# Editing a nanobody against an MqsR family toxin

The target is a bacterial MqsR family toxin from a type II toxin-antitoxin system.

Target sequence: MGATYDLGLIKSLVAQNRYLITKSAMQTALEIGFDDVDIIECIVEELAESHFYKTMPAIMAKAVGLWQDVYRIYFRSQHVYLKLQINAQTKAVIISFKEDTSLH

Starting nanobody: DVQLVESGGGVVQPGGSLRLSCVASGYTGDFNYMGWYRQAPGKEREKVAHIMLGGSIYYADSAKGRFTISRDESKNTVYLQMNSLRPEDTAAYYCRALSVTYVKFYWGQGTLVTVSS

Predicted starting complex, target first:
């Protein structure tokens, strides 16, 4: 019961500048004190398979084979909820990067 | 493993200019992200500027209009041209780069910039 997307591939795509951060993910990251380079650092340097929480279908569930992997990680004194996918153009997509409130 | 070596720091008067250079070891083109940070005594390290392969550039508010980041792809080198320097620009300046090969960020050892009257 592992992640849909290989985390090593996600990290490699991010390092290659083959990624997108959604507007909502960027906004919520900024709200907890993180810019785009902090998001990249978290994924590349800190995120591990042990942080994998679950896989879920995209909200627009009519997209066949569109799955999103959720990670939960303690990063720079913040509990972070991180949602990732790889899109059809083979880019890593950061769907969510926000405070993980499920621990309260 | 990757090494980043900064140069070009020194002592200048207010209003002066310096050009910092940082050379990264490794394959040509291995660094999509290259950037500059600085840390003044007693302060947190802060971003100054970064440049992506393909030309996307970011400047911190403190750097806009005075500093210019550029890169030489053939030499894995990033530059910071600093003009109109002020005493508050006094800091250790650090190069940072993200290696595609190693999937890891690296820091240089820093070069000191002192702006004093």
């Amino acid at each position: 019961m592992g992640a849909t997307y290989d985390l090593g591939l996600i990290k490699s795509l991010v390092a290659q500048n083959r990624y997108l951060i959604t507007k909502s993910a960027m906004q919520t990251a900024l709200e907890i004190g993180f810019d785009d380079v902090d998001i990249i650092e978290c994924i590349v340097e800190e995120l591990a398979e042990s942080h994998f929480y679950k896989t879920m279908p995209a909200i627009m569930a009519k997209a066949v084979g569109l799955w999103q992997d959720v990670y939960r990680i303690y990063f720079r004194s913040q509990h972070v909820y991180l949602k990732l996918q790889i899109n059809a153009q083979t880019k890593a997509v950061i769907i969510s990067f926000k405070e993980d409130t499920s621990l309260h | 493993d990757v090494q980043l070596v900064e140069s070009g720091g020194g002592v200048v008067q207010p209003g002066g200019s310096l050009r910092l250079s940082c050379v990264a070891s490794g394959y040509t083109g291995d660094f999509n992200y290259m950037g500059w940070y600085r840390q003044a005594p007693g302060k947190e390290r802060e971003k100054v500027a970064h440049i992506m392969l393909g030309g996307s550039i970011y400047y911190a508010d403190s750097a806009k209009g005075r500093f210019t980041i550029s890169r030489d792809e053939s030499k894995n080198t990033v530059y910071l041209q600093m003009n109109s320097l002020r005493p508050e620009d006094t800091a250790a300046y650090y190069c940072r780069a993200l290696s595609v090969t190693y999937v890891k960020f690296y820091w240089g050892q820093g070069t000191l910039v002192t702006v004093s009257s």

All structures and binding outcomes here are computed predictions, not measurements.

## Asn32 to Asp

The binder's Asn32, in CDR1, hydrogen bonds to the target's backbone at Ala15 and Gln16 and rests against Gln16 and Asn17. Is binding preserved with Asp here?

No, predicted binding falls sharply, and the variant finds no reliable pose. These target residues lie where a helix ends, so exposed backbone carbonyls may repel a negative charge. Asn32 stays.

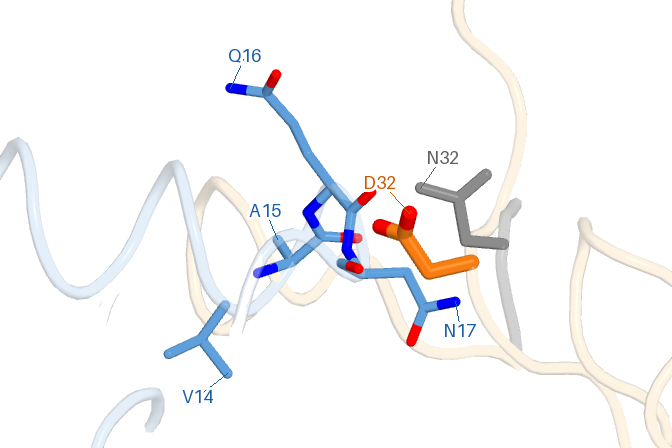
Asn32 to Asp, overlaid on the earlier pose, with the old side chain gray, the new one orange and target Val14 through Asn17 blue. Throughout, dashed lines are the polar contacts of just the one model drawn; the description keeps to bonds found in a majority of the models.

## Asn32 to Tyr and Phe105 to Glu

This variant changes Asn32 along with CDR3's Phe105, which lies against target Val37, Ile40, Glu41 and Glu45. What do Tyr32 and Glu105 do to complex formation?

It is predicted to be strongly disfavored, with no dependable pose. Glu105 would bring an acid to a hydrophobic and acidic surface, though either edit could be responsible. Both are dropped.

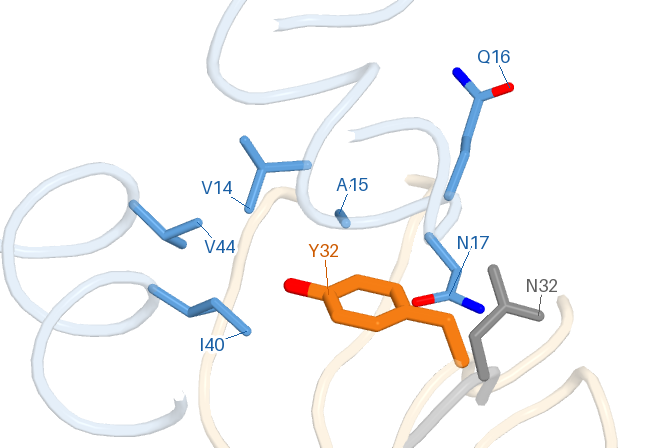
Asn32 to Tyr, overlaid on the earlier pose near target Ala15, Gln16 and Asn17.

## Tyr33 to Leu and Ile57 to Leu

Tyr33 in CDR1 touches target Val37, while Ile57 in CDR2 has no lasting target contact. With Leu at both, would the complex be more or less stable?

More stable, by prediction, making this the running best. Leu33 still meets Val37, Leu57 makes no steady contact, and binder Met52 loses its packing against target Asn17. The contacts do not explain the gain.

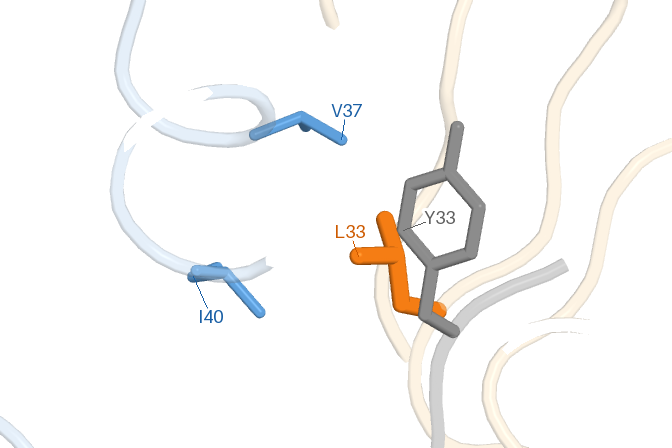
Tyr33 to Leu beside target Val37 and Ile40.

## Tyr58 to Lys

Tyr58, in CDR2, has no consistent contact with the target. Is Lys expected to raise or lower affinity?

It is expected to raise it, and the edit is kept. Lys58 only grazes target Asp35 and Asp36, but binder Lys47 gains contact with Asp35 and a salt bridge to target Asp38, and binder Leu33 reaches target Ile40. A polar, flexible side chain may suit this acidic edge better than a ring.

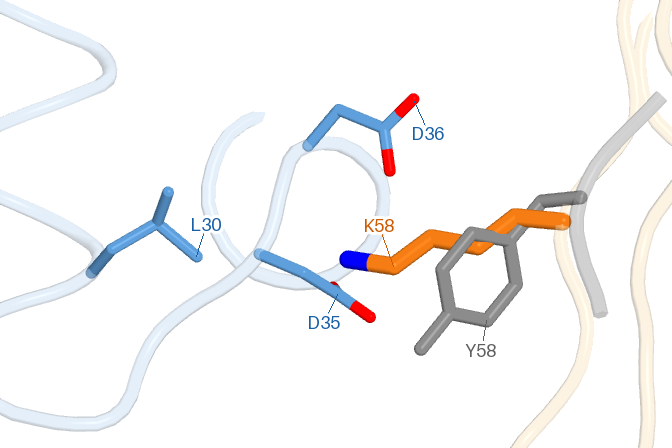
Tyr58 to Lys near target Leu30, Asp35 and Asp36.

## Leu53 to Ile and Ser56 to Tyr

In CDR2, Leu53 brushes target Asn17 and Ser56 has no steady partner. Do Ile53 and Tyr56 help or harm binding?

They are predicted to help, and both join the running best. Ile53 settles against Asn17, while Tyr56 just reaches target Asp36. Isoleucine's branching may fit more snugly, but neither edit can be credited alone.

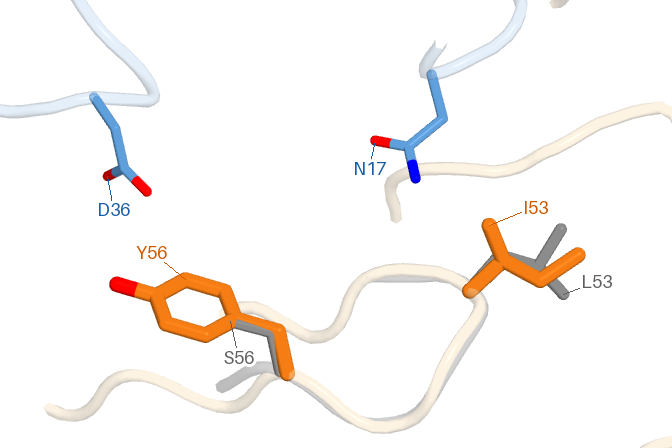
Leu53 to Ile and Ser56 to Tyr, with target Asn17 and Asp36.

## Met52 to Phe

CDR2's Met52 now makes only glancing contact with target Asn17, Tyr19, Asp36 and Ile40. Does binding survive a change to Phe?

Predicted binding survives and improves, so Phe52 is carried forward. The ring sits against target Val37 and Ile40, probably covering this hydrophobic patch better than flexible methionine.

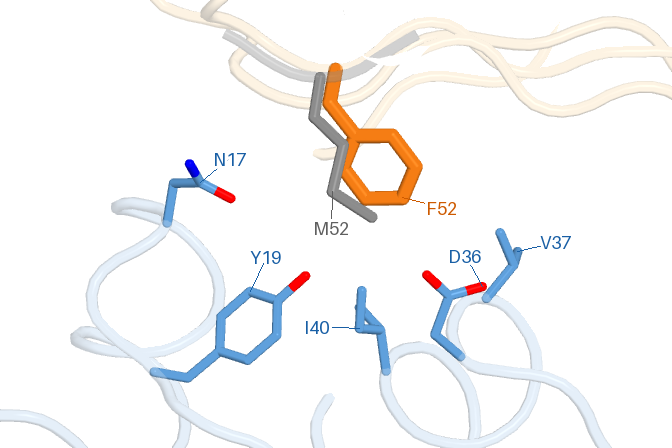
Met52 to Phe among target Asn17, Tyr19, Asp36, Val37 and Ile40.

## Asn32 to Leu

Binder Asn32 still bonds to the backbone of target Ala15 and Gln16 and touches Asn17. How does Leu affect complex formation?

It is predicted to leave it about unchanged, and the running best keeps Asn. Leu32 gives up the hydrogen bonds but packs against target Ala15, Asn17 and Ile40, while binder Val100 and Val103 also reach Ala15. Added packing seems to offset the lost bonds.

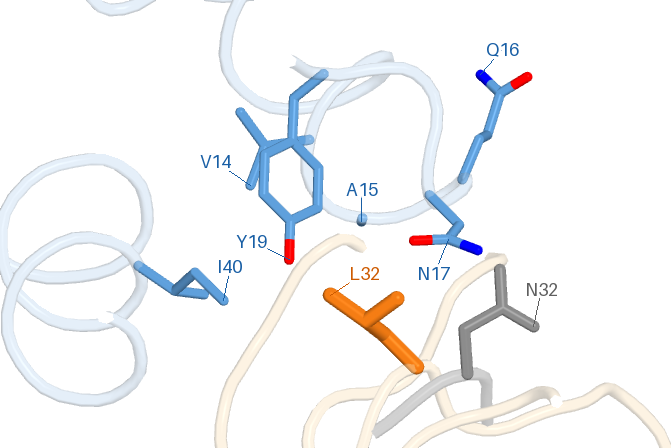
Asn32 to Leu near target Ala15, Gln16, Asn17 and Ile40.

## Asn32 to Ser and Phe52 to Tyr

Binder Asn32 holds the target's backbone, and Phe52 covers target Val37 and Ile40. Would Ser32 and Tyr52 make the complex more or less stable?

It is modelled as about equally stable, and neither edit is adopted. Ser32 keeps the bond to target Ala15, while Tyr52 trades hydrophobic packing for a hydrogen bond to target Asp36. Elsewhere, binder Tyr37 and Arg96 lose their links to target Glu41 and Glu45 respectively, and binder Phe105 gains a backbone bond to Glu45. Gains and losses may cancel.

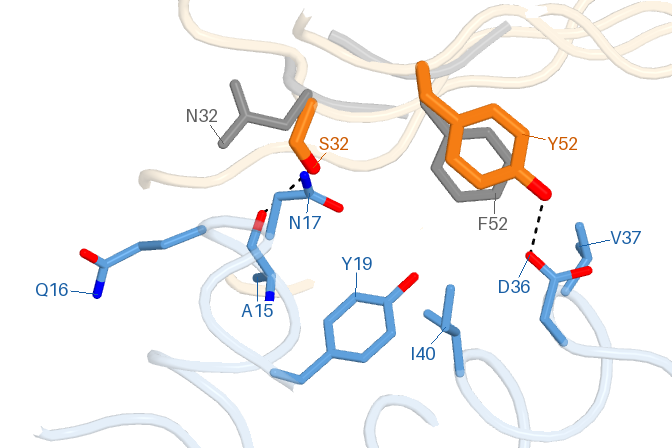
Phe52 to Tyr and Asn32 to Ser, with target Ala15, Asp36, Val37 and Ile40.

## Asn32 to Phe and Val103 to Glu

Here the backbone-bonding Asn32 changes together with CDR3's Val103, which leans on target Lys11 and Ser12. Should Phe32 and Glu103 enhance or reduce affinity?

They are expected to reduce it greatly, and no convincing pose emerges. The ring may crowd the helix end, or Glu may pack poorly despite the nearby Lys11. Both edits are discarded.

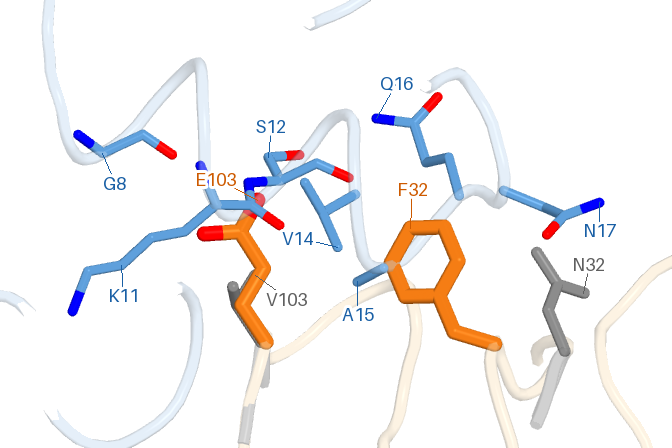
Asn32 to Phe and Val103 to Glu, overlaid on the earlier pose near target Lys11, Ser12, Ala15 and Gln16.

## Lys58 to Asn

In the running best, Lys58 now rests on target Asp36 and forms a salt bridge with it. Does Asn help or harm binding?

Neither, really, in the prediction, so Lys58 stays. Asn58 hydrogen bonds to target Asp35 and Asp36 and touches Val37, and binder Tyr56 closes on Asp36. Hydrogen bonds can apparently stand in for the positive charge.

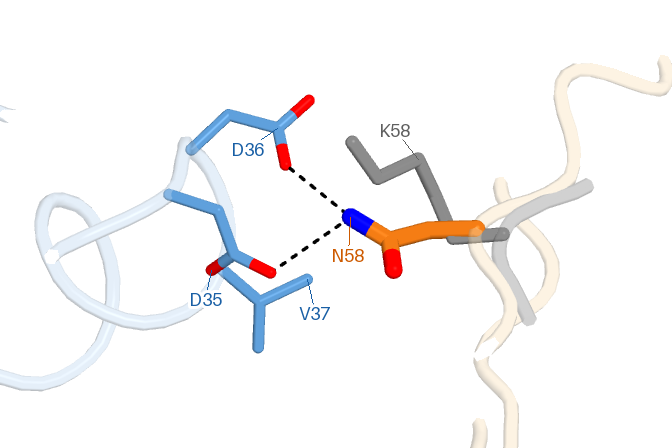
Lys58 to Asn beside target Asp35, Asp36 and Val37.

## Leu98 to Lys

Leu98, in CDR3, nestles against target Ala15 and Val44. Is binding preserved with Lys?

No, it is predicted to be far weaker, with no settled pose. Burying a charge against these nonpolar residues probably strips it of water without supplying a partner. Leu98 stays.

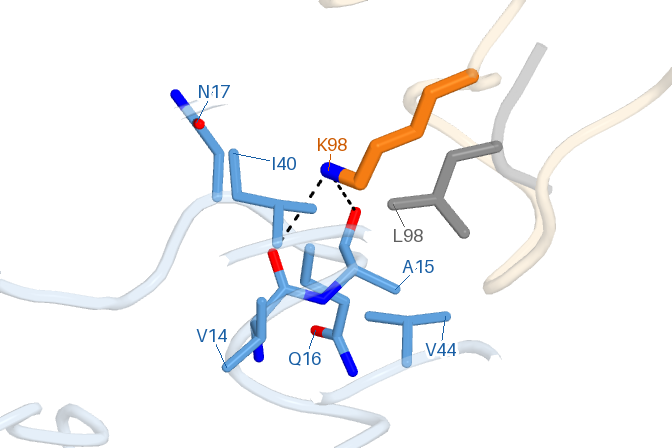
Leu98 to Lys near target Ala15, Ile40 and Val44.

## Asn32 to Arg and Arg96 to Asp

Binder Asn32 bonds to target Ala15 and Gln16. CDR3's Arg96 forms salt bridges with target Glu41 and Glu45, though it also lies near target Arg76. What do Arg32 and Asp96 mean for complex formation?

It is predicted to be disfavored, and the running best stands. Arg32 keeps the backbone bond to Gln16 but not Ala15, while Asp96 loses the salt bridges and sits near the like-charged Glu41. Charge reversal is a plausible cause, but is not tested alone.

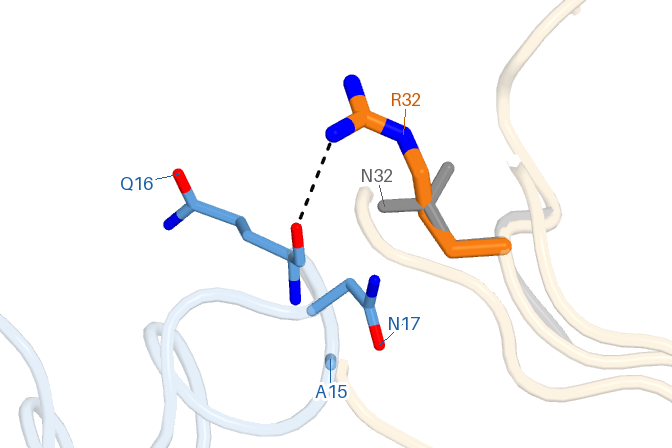
Asn32 to Arg beside target Ala15, Gln16 and Asn17.

## Arg96 to Met and Leu98 to Met

Binder Arg96 pairs with the target's glutamates, and Leu98 contacts target Ala15 and Val44. With Met at both, would the complex be more or less stable?

Much less stable, by prediction, and without a trustworthy pose. Met96 cannot form salt bridges, and Met98 may fit less well, but their effects cannot be separated. Neither is kept.

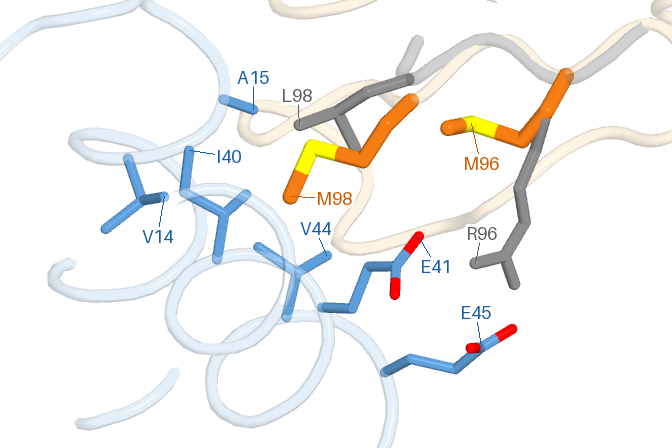
Leu98 to Met and Arg96 to Met, overlaid on the earlier pose near target Ala15, Glu41, Val44 and Glu45.

## Leu98 to Tyr and Phe105 to Lys

Binder Leu98 touches target Ala15 and Val44, while Phe105 spans target Ile40, Glu41, Val44 and Glu45. Are Tyr98 and Lys105 likely to raise or lower affinity?

They are expected to lower it steeply, and the variant has no reliable placement. Tyr may be too bulky, and Lys may fail to replace the ring's packing despite the nearby acids. The running best is unchanged.

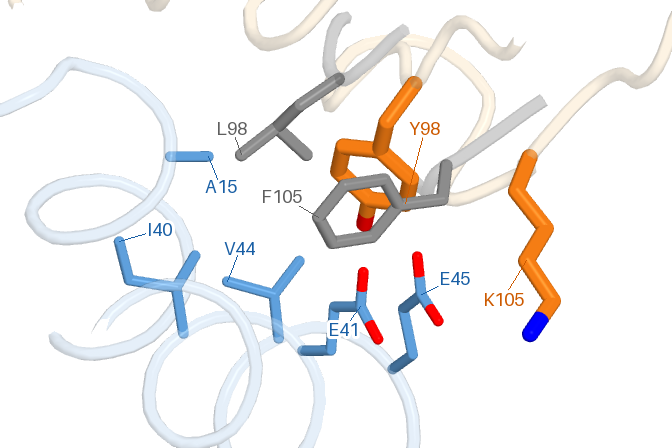
Phe105 to Lys and Leu98 to Tyr, with target Ala15, Ile40, Glu41, Val44 and Glu45.

## His50 to Arg and Val103 to His

CDR2's His50 touches target Val37, and binder Val103 meets target Lys11 and Ser12. Do Arg50 and His103 help or harm binding?

They are predicted to harm it badly, and are dropped. Arg50 gains salt bridges to target Asp35 and Asp36, and His103 adds contact with target Val44. However, binder Asn32 loses its hold on target Ala15 and Asn17, and framework Tyr37 loses its bond to target Glu41. The larger side chains may shift the whole interface.

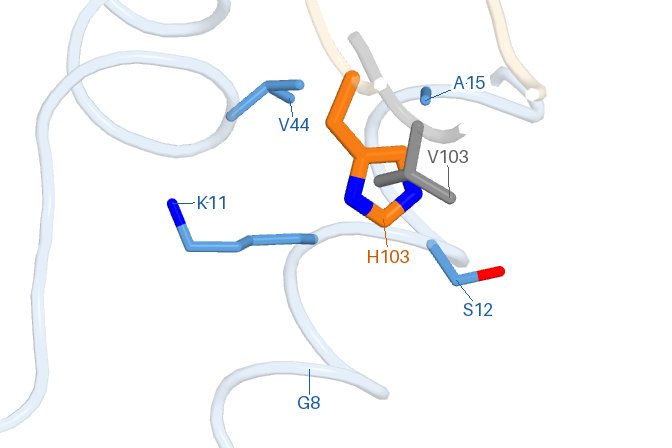
Val103 to His near target Lys11, Ser12 and Val44.

## Ile53 to Ser and Val103 to Phe

Binder Ile53 rests on target Asn17, and Val103 on target Lys11 and Ser12. Does binding hold up with Ser53 and Phe103?

No, modelled binding drops sharply, so neither is kept. Ser53 only skims Asn17, and Phe103 retains just Ser12. Binder Tyr37, Phe52 and Leu98 lose contact with target Glu41, Val37 and Val44 respectively. Extra bulk at 103, lost packing at 53, or both may be responsible.

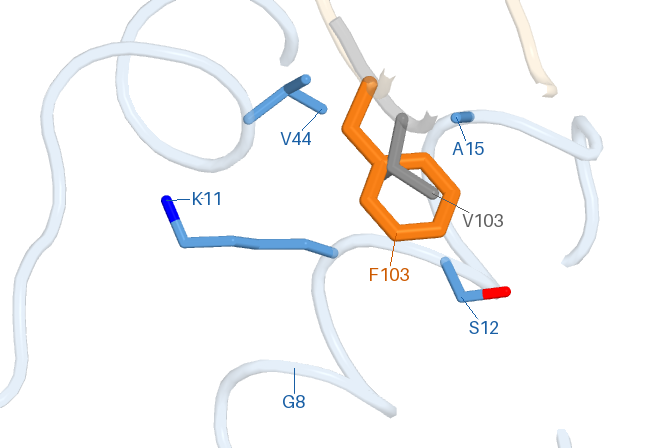
Val103 to Phe near target Lys11, Ser12, Ala15 and Val44.

## What this target wants from a binder

The overall best carries Tyr33 to Leu, Met52 to Phe, Leu53 to Ile, Ser56 to Tyr, Ile57 to Leu and Tyr58 to Lys. It is predicted to bind far better than the start, with a confidently modelled interface.

Final nanobody: DVQLVESGGGVVQPGGSLRLSCVASGYTGDFNLMGWYRQAPGKEREKVAHIFIGGYLKYADSAKGRFTISRDESKNTVYLQMNSLRPEDTAAYYCRALSVTYVKFYWGQGTLVTVSS

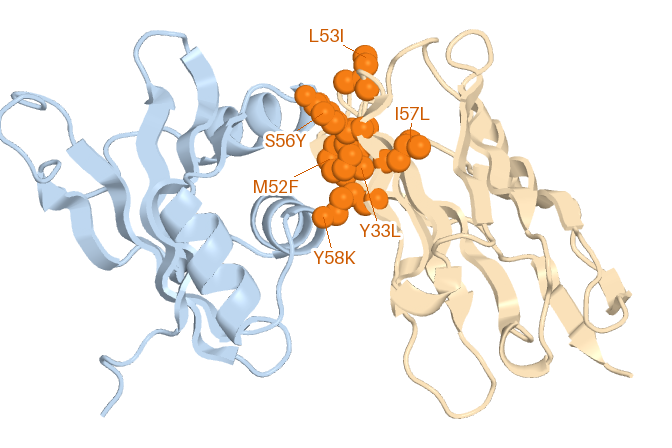
The final complex, with the target pale blue, the binder pale orange and changed side chains as orange spheres.

The predictions favor a hydrophobic center, with binder Leu33, Phe52, Leu98 and Phe105 covering target Ala15, Val37, Ile40 and Val44. Around it, they favor partners for the target's acids: binder Arg96 for Glu41 and Glu45, binder Tyr37 for Glu41, binder Lys47 for Asp35 and Asp38, and Lys or Asn at binder position 58 for Asp36.

Along the target's Lys11 to Asn17 stretch, they favor modest binder side chains: Asn or Leu at 32, Ile at 53 and Val at 103. They disfavor Asp at 32 and Lys at 98. On the weaker evidence of paired edits, they also disfavor rings at 32 or 103, a charge at 105, and the loss of Arg96.